The target is a STAS domain-containing protein from Betaproteobacteria: MINFNKSQWNLSGDLTIEKIPTIIELIKKQKTDKKTIIDFSKVTSIDTSTLSLIFELQREAKKNQSHFTFKNLPKNLNSLAKLYGVEDLISSLH

The starting design is a 92-residue minibinder: QALSLFSEELREEGREFFRAFSRMLERAEDEEDLREVLRFASRFRRKVERRLSPEDVRILRRELSEYVEEKSILTEIYAIMNVVMTVVFGNQ

Backbone model:
Amino acid sequence: MINFNKSQWNLSGDLTIEKIPTIIELIKKQKTDKKTIIDFSKVTSIDTSTLSLIFELQREAKKNQSHFTFKNLPKNLNSLAKLYGVEDLISSLH
Amino acid sequence: QALSLFSEELREEGREFFRAFSRMLERAEDEEDLREVLRFASRFRRKVERRLSPEDVRILRRELSEYVEEKSILTEIYAIMNVVMTVVFGNQ
Repeated sequence: MINFNKSQWNLSGDLTIEKIPTIIELIKKQKTDKKTIIDFSKVTSIDTSTLSLIFELQREAKKNQSHFTFKNLPKNLNSLAKLYGVEDLISSLH
Repeated sequence: QALSLFSEELREEGREFFRAFSRMLERAEDEEDLREVLRFASRFRRKVERRLSPEDVRILRRELSEYVEEKSILTEIYAIMNVVMTVVFGNQ
């Protein structure tokens, strides 16, 4: 689930393939400030699509000349990024 | 073991593929670019399928069919990546 609170977007619960398409649709309808914090502190479940969401957010930020700061990335997401060899692509988000 | 060796080689290919995929997705500006990303992901999916049993191929394709029918090109791209990478690395 995602909660939009001005310049802070709070992700919670499952960020898995079953939920990611809905989250992306909600994000695309959202007006984006120049700087937005994406907070993962309440995320409880992830899979590969969670990394895809991060890359999509980075794509949207480039399109809109905006910036997302990613906070509280779950440790298992960092482990998955290492496993897939893309830790360096998300390291700037810490 | 020979099985262990095959798994690691495919995992190496998976890492290279996922890195290239993430950069292609990041650079995509229009629907044609996204179709190229989809073609790239589909090529790797077929490479992985050639290393799977027929039963595992059927499972993979069944899981993907749910998301293809949901109709956005981004959804299809993410579903392919999620299923294929999970198969290659043996994770959730």

The site is mostly helical. Binder helix 1 lies against target Leu51, Phe55 and the stretch from Leu83 to Asp88, while binder helix 4 runs from target Pro21 and Ile24 past Thr48 to Tyr84. Every structure and binding effect described here is computed rather than measured.

Each mutant is built on the baseline, the best design so far, and compared with it. Swaps are always in the binder, and target residues are marked as such.

Is the T75V mutant predicted to bind more tightly or more loosely than the baseline?

Result: Neither; predicted affinity is about the same, so the swap is not kept. On helix 4, threonine and the similarly sized valine both rest against target Pro21, which suggests that this contact does not need the hydroxyl.

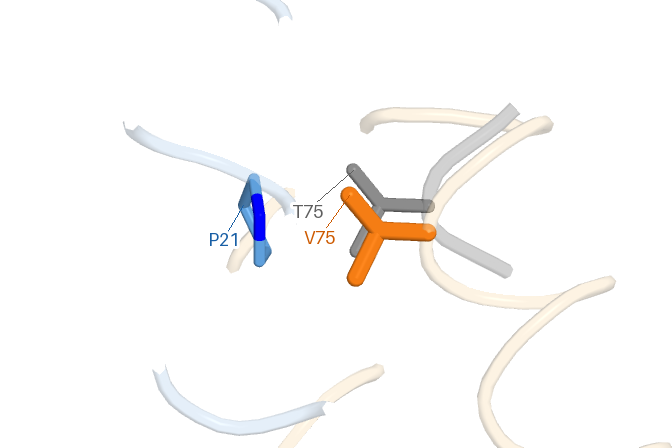
T75V beside target Pro21, with the old side chain in gray, the new one in orange and the target in blue. Here and below, any dashes link polar atoms that lie close in one sampled model; the text goes by what most predictions agree on, which may be fewer bonds.

Should you prioritize R19Q+F21L+S22P+A28V when choosing binders to make?

Result: There is no particular reason to; modelled binding is about level, and the baseline stays. On helix 1, Gln19 keeps the hydrogen bond to the backbone of target Gly85 but loses the salt bridge to target Asp88. Pro22 meets target Phe55 as serine did. Leu21 gives up a faint contact with target Ser52, and Val28, in a loop, loses a backbone hydrogen bond to target Arg59. These losses may be minor or offset by other changes.

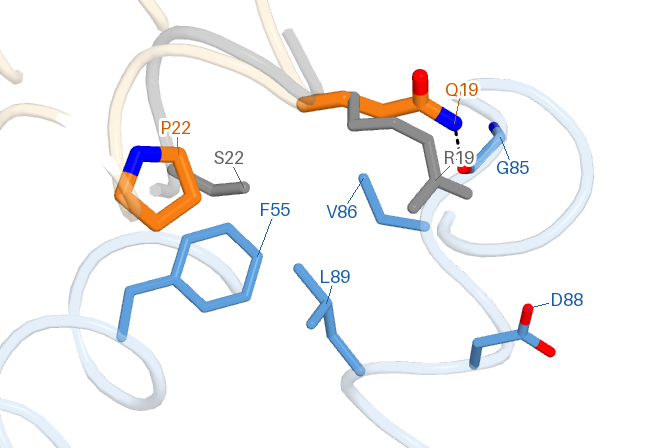
R19Q and S22P with target Phe55, Gly85 and Asp88.

In what direction, if any, does R15G move predicted binding?

Result: Downward, and the swap is dropped. Arg15 on helix 1 hydrogen-bonds to the backbone of target Leu83 and lies against target Tyr84, whereas glycine only grazes that tyrosine. The missing side chain probably explains the loss, and glycine's flexibility may also weaken the helix.

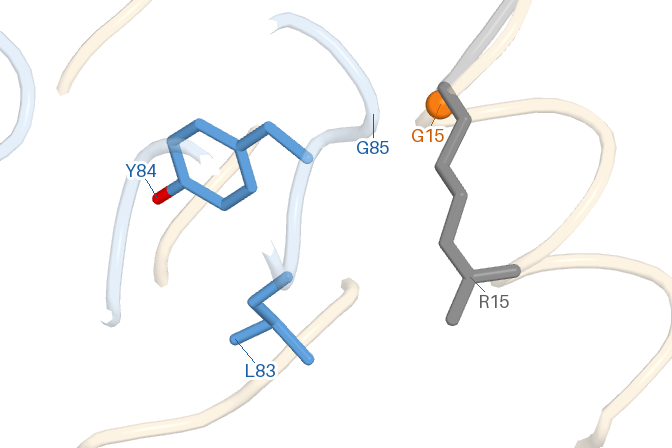
R15G with target Leu83, Tyr84 and Gly85.

What does A28D do to the interaction?

Result: It greatly loosens the predicted interaction, so alanine stays. The backbone of Ala28 hydrogen-bonds to target Arg59, but the mutant cannot be placed reliably on the target. The cause is unclear: an acid might seem suited to this basic neighborhood, and the mutant containing Val28 loses that bond without evident cost.

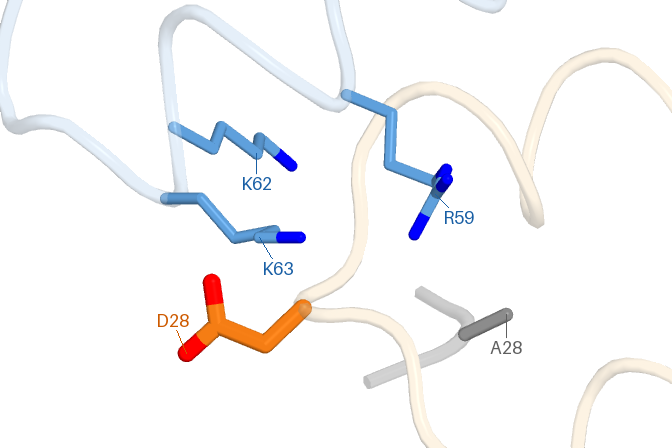
A28D, laid onto the earlier design's pose, with target Arg59, Lys62 and Lys63.

Does T86I improve the fit at the interface?

Result: No, computed binding is far worse, and the baseline holds. Thr86 on helix 4 only brushes target Thr48 and Tyr84. A larger, wholly nonpolar side chain may not fit there, though the mutant gives no dependable binding geometry to confirm this.

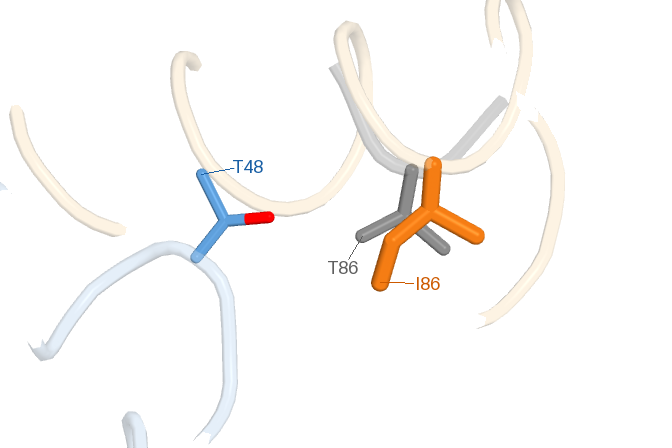
T86I beside target Thr48.

Is the M85L mutant expected to be a tighter or a looser binder?

Result: Much looser, so it is set aside. Met85 on helix 4 sits against target Thr48 and Tyr84; with leucine, the binder's placement becomes uncertain. Both residues are hydrophobic, so methionine's flexible, unbranched shape may be what matters.

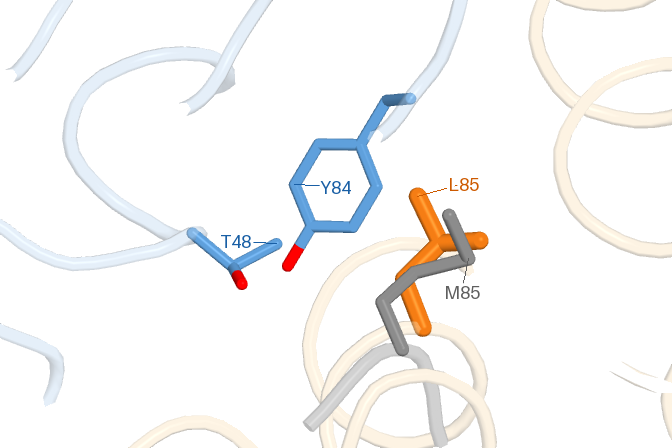
M85L with target Thr48 and Tyr84.

Does R23L deserve priority among binders to make?

Result: Yes; predicted binding rises, and this mutant becomes the baseline. Arg23 on helix 1 hardly reaches target Leu89, while leucine settles against it, plausibly a better match for a nonpolar surface. Binder Arg19 also gains contact with target Val86, and binder Glu26 hydrogen-bonds to target Gln58. In exchange, binder Phe18 leaves target Phe55 and binder Asn91 loses its hydrogen bond to target Tyr84.

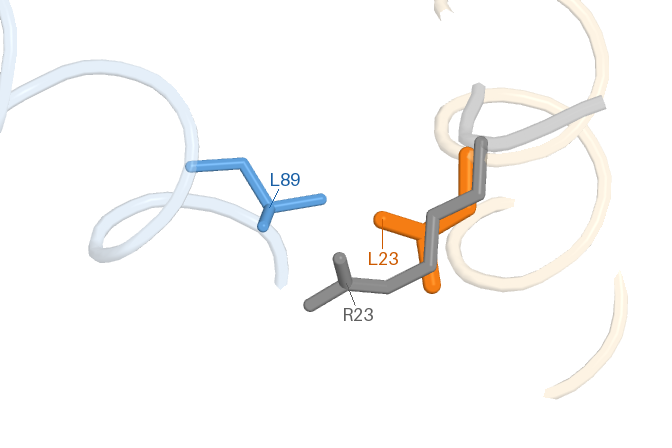
R23L beside target Leu89.

Which way, if any, does E26K+L34Q shift binding?

Result: Predicted binding stays about where it is, and neither swap is kept. On helix 1, Lys26 hydrogen-bonds to target Gln58 as glutamate did and also meets target Phe55. Glutamine can both donate and accept hydrogen bonds, which may explain why either charge is tolerated. On helix 2, Gln34 loses leucine's marginal contact with target Arg59.

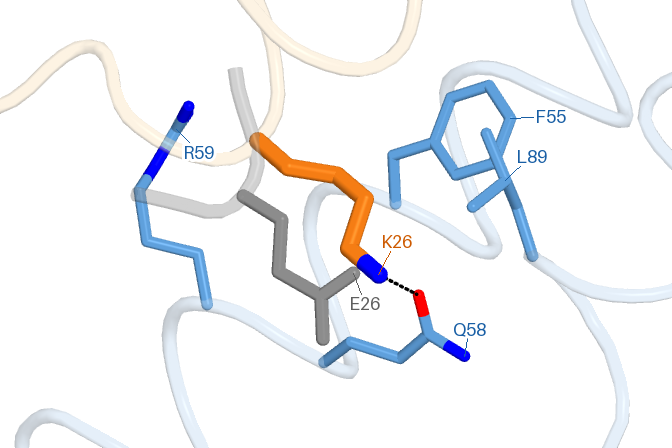
E26K with target Phe55, Gln58, Arg59 and Leu89.

How does A79G affect the interaction?

Result: It loosens the modelled interaction sharply and is discarded. Ala79 only skims target Ile17, and glycine makes no lasting contact. A turn along helix 4, binder Asn82 loses its packing and hydrogen bond with target Thr48. Alanine favors helices much more than glycine does, so its role may be to hold its neighbors in place.

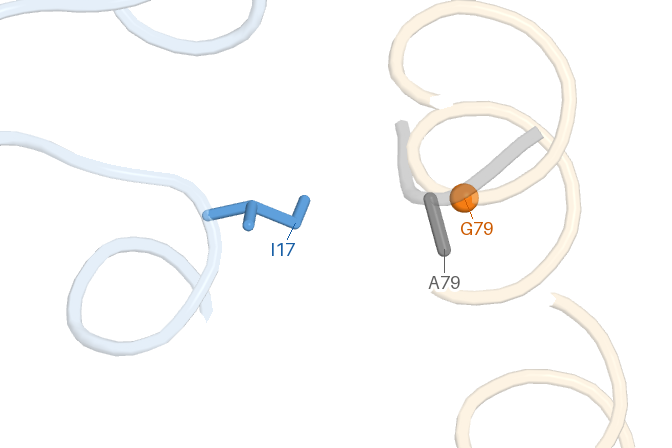
A79G beside target Ile17.

Does Y78E+N82D make the two surfaces more complementary?

Result: No, predicted binding worsens, and the baseline is unchanged. On helix 4, Tyr78 contacts target Ile20, Ile24 and Ser52 and hydrogen-bonds to target Glu56; Glu78 retains only the serine contact. Asp82 keeps asparagine's hold on target Thr48, loses target Ile17 and Ser49, and puts a negative charge near target Asp47. Lost hydrophobic packing and charge repulsion could both contribute.

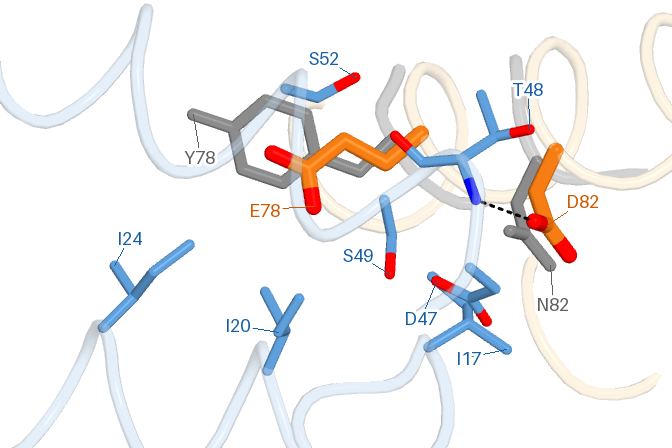
Y78E+N82D with target Ile20, Ile24, Asp47, Thr48 and Ser52.

Does F18V+R27D+L74N+F89Y give a tighter or a looser binder?

Result: Neither; computed affinity roughly matches the baseline, which stays. On helix 1, the smaller Val18 keeps target Tyr84 and Val86 but no longer reaches target Thr48 and Leu51. Asp27 forms a salt bridge with target Lys62, which arginine scarcely touched. On helix 4, Asn74 remains peripheral, and Tyr89 preserves the packing against target Leu83 and Tyr84. Gains and losses may cancel.

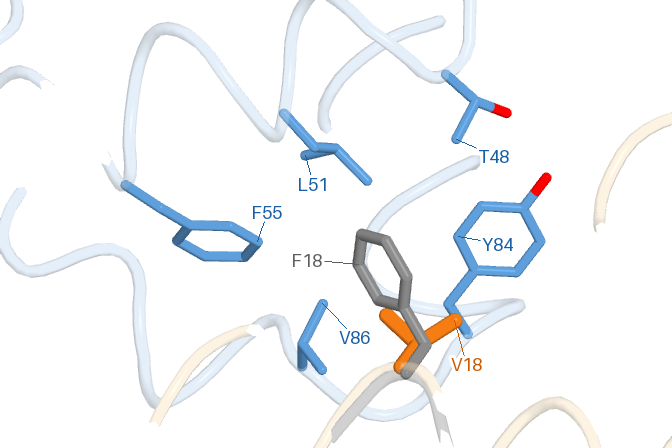
F18V with target Thr48, Leu51, Tyr84 and Val86.

Should R19E+Y67F be high on your list to make?

Result: No; predicted binding falls steeply, and the pair is dropped. Binder Arg19 touches target Gly85, Val86 and Leu89 and forms a salt bridge with target Asp88, while Tyr67 on helix 3 leans on target Ile17. The mutant has no trustworthy pose. Repulsion between Glu19 and target Asp88 would fit the earlier tolerance of neutral glutamine, but the loss of Tyr67's hydroxyl could also matter.

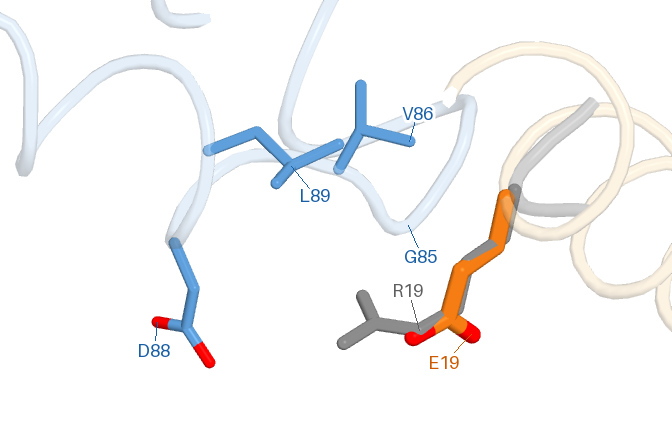
R19E with target Gly85, Val86, Asp88 and Leu89.

Does L23I move binding up, down or not at all?

Result: Modelled binding hardly moves, so leucine stays. Isoleucine makes only glancing contact with target Leu89, where leucine packs properly. Snug packing there may therefore be only part of the benefit of R23L; removing arginine may count too.

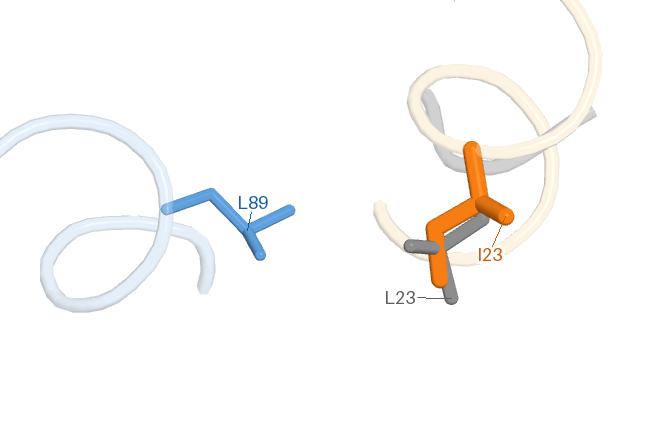
L23I beside target Leu89.

What happens to the interaction with Y78I+N82S?

Result: It is predicted to tighten greatly, and both swaps enter the baseline. Ile78 keeps target Ile20 and Ser52 and adds target Ser49, giving up target Ile24 and the hydrogen bond to target Glu56. Ser82 rests on target Thr48 without asparagine's hydrogen bonds to the target backbone. Elsewhere, binder Leu34 meets target Arg59, and binder Asn91 regains its bond to target Tyr84.

Smaller, uncharged side chains may let helix 4 seat better, which is consistent with the poorer showing of two acids here. Neither swap can be credited alone.

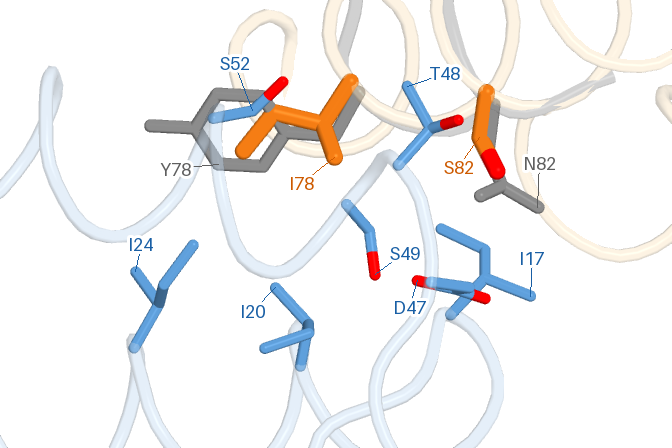
Y78I+N82S with target Ile20, Thr48, Ser49 and Ser52.

Does M85P improve complementarity with the target?

Result: No, expected binding worsens, and methionine is retained. Pro85 still touches target Tyr84 but loses target Thr48, and the contacts just gained by binder Leu34 and Asn91 disappear. Proline lacks the backbone NH that a helix uses for hydrogen bonding, so it may distort helix 4.

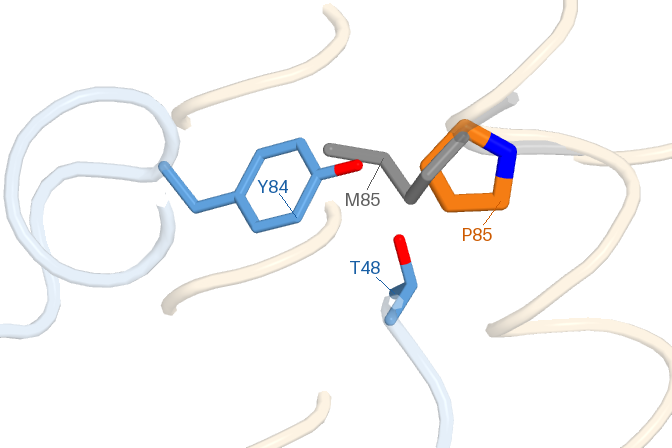
M85P with target Thr48 and Tyr84.

Is S22L+K47R+Y67P+L74V predicted to bind more tightly or more loosely than the baseline?

Result: Far more loosely, so the mutant is discarded. Position 22 trades target Phe55 for target Thr48, Leu51 and Tyr84. Pro67 loses tyrosine's contact with target Ile17, and Val74 only brushes target Ile24 and Glu56, where leucine packed. Position 47 on helix 2 has no stable target contact before or after. Proline may disrupt helix 3, but the four effects cannot be separated here.

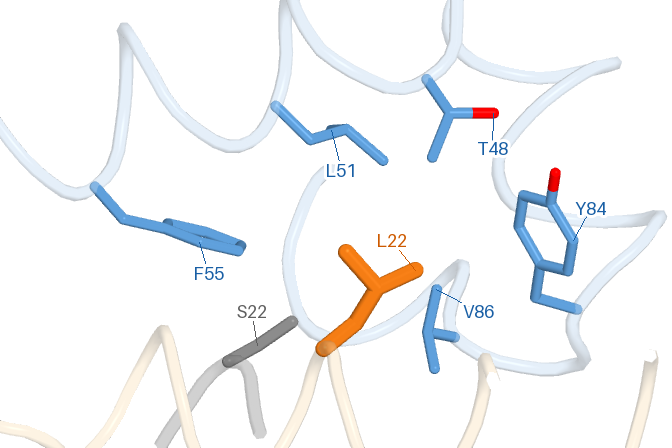
S22L with target Thr48, Leu51, Phe55 and Tyr84.

Is L10M+S22L+L74V+T75V worth prioritizing?

Result: Yes; computed binding rises, and all four swaps are carried forward. Leu22 keeps serine's contact with target Phe55 and adds target Val86, plausibly covering more hydrophobic surface. Val74 retains target Glu56 but not target Ile24, Val75 stays on target Pro21, and position 10 on helix 1 still has no lasting contact.

No single swap can take the credit. Since S22L and L74V also appear in the previous mutant, its loss probably involves Y67P or K47R, with proline the likelier cause.

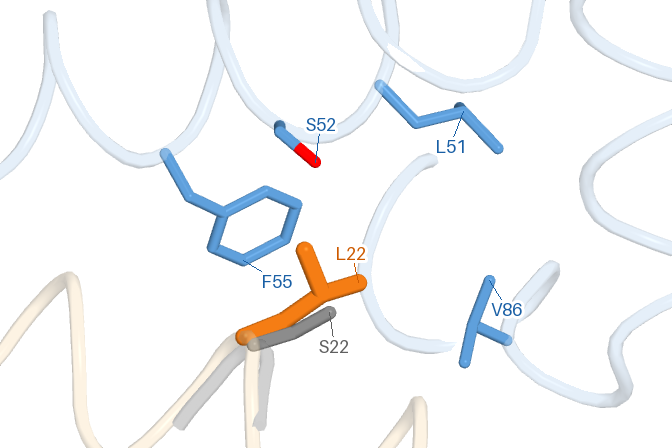
S22L with target Leu51, Ser52, Phe55 and Val86.

The best design overall carries L10M+S22L+R23L+L74V+T75V+Y78I+N82S. It is predicted to bind far better than the starting design, and its interface is modelled with confidence.

Its sequence is: QALSLFSEEMREEGREFFRAFLLMLERAEDEEDLREVLRFASRFRRKVERRLSPEDVRILRRELSEYVEEKSIVVEIIAIMSVVMTVVFGNQ

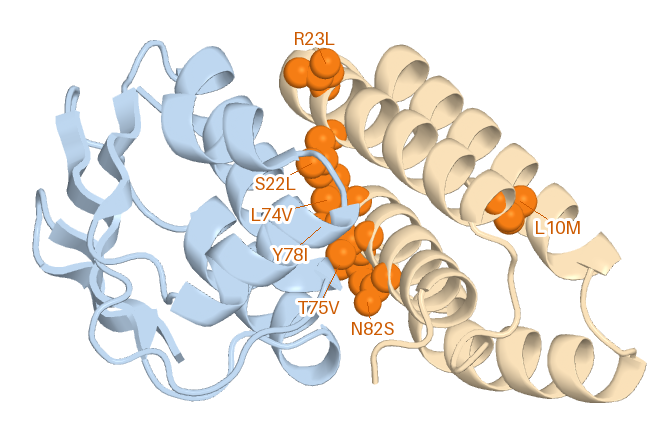
The final complex, with the target in pale blue, the binder in pale orange and the side chains that differ from the start as orange spheres.

Against this target, the predictions favor two largely hydrophobic helical faces with polar contacts at their edges. On binder helix 1, Phe18, Leu22 and Leu23 cover the target patch of Leu51, Phe55, Tyr84, Val86 and Leu89, and isoleucine serves about as well at position 23. Beside them, long hydrogen-bond donors, binder Arg15 and Arg19, reach the target backbone at Leu83 and Gly85, with Arg19 also pairing with target Asp88.

On binder helix 4, the predictions favor compact, uncharged Ile78 and Ser82 together, facing target Ile20, Thr48, Ser49 and Ser52. Flexible Met85 and an aromatic residue at binder position 89 lie against target Tyr84, while Tyr67 on helix 3 covers target Ile17 and Pro21. Binder Ala28, Ala79 and Thr86 are best retained despite their sparse contacts.

The predictions disfavor glycine at binder positions 15 and 79, aspartate at 28, leucine or proline at 85, and isoleucine at 86. Less certainly, because these appear only alongside other swaps, they also argue against acids at 19, 78 and 82 and against proline at 67.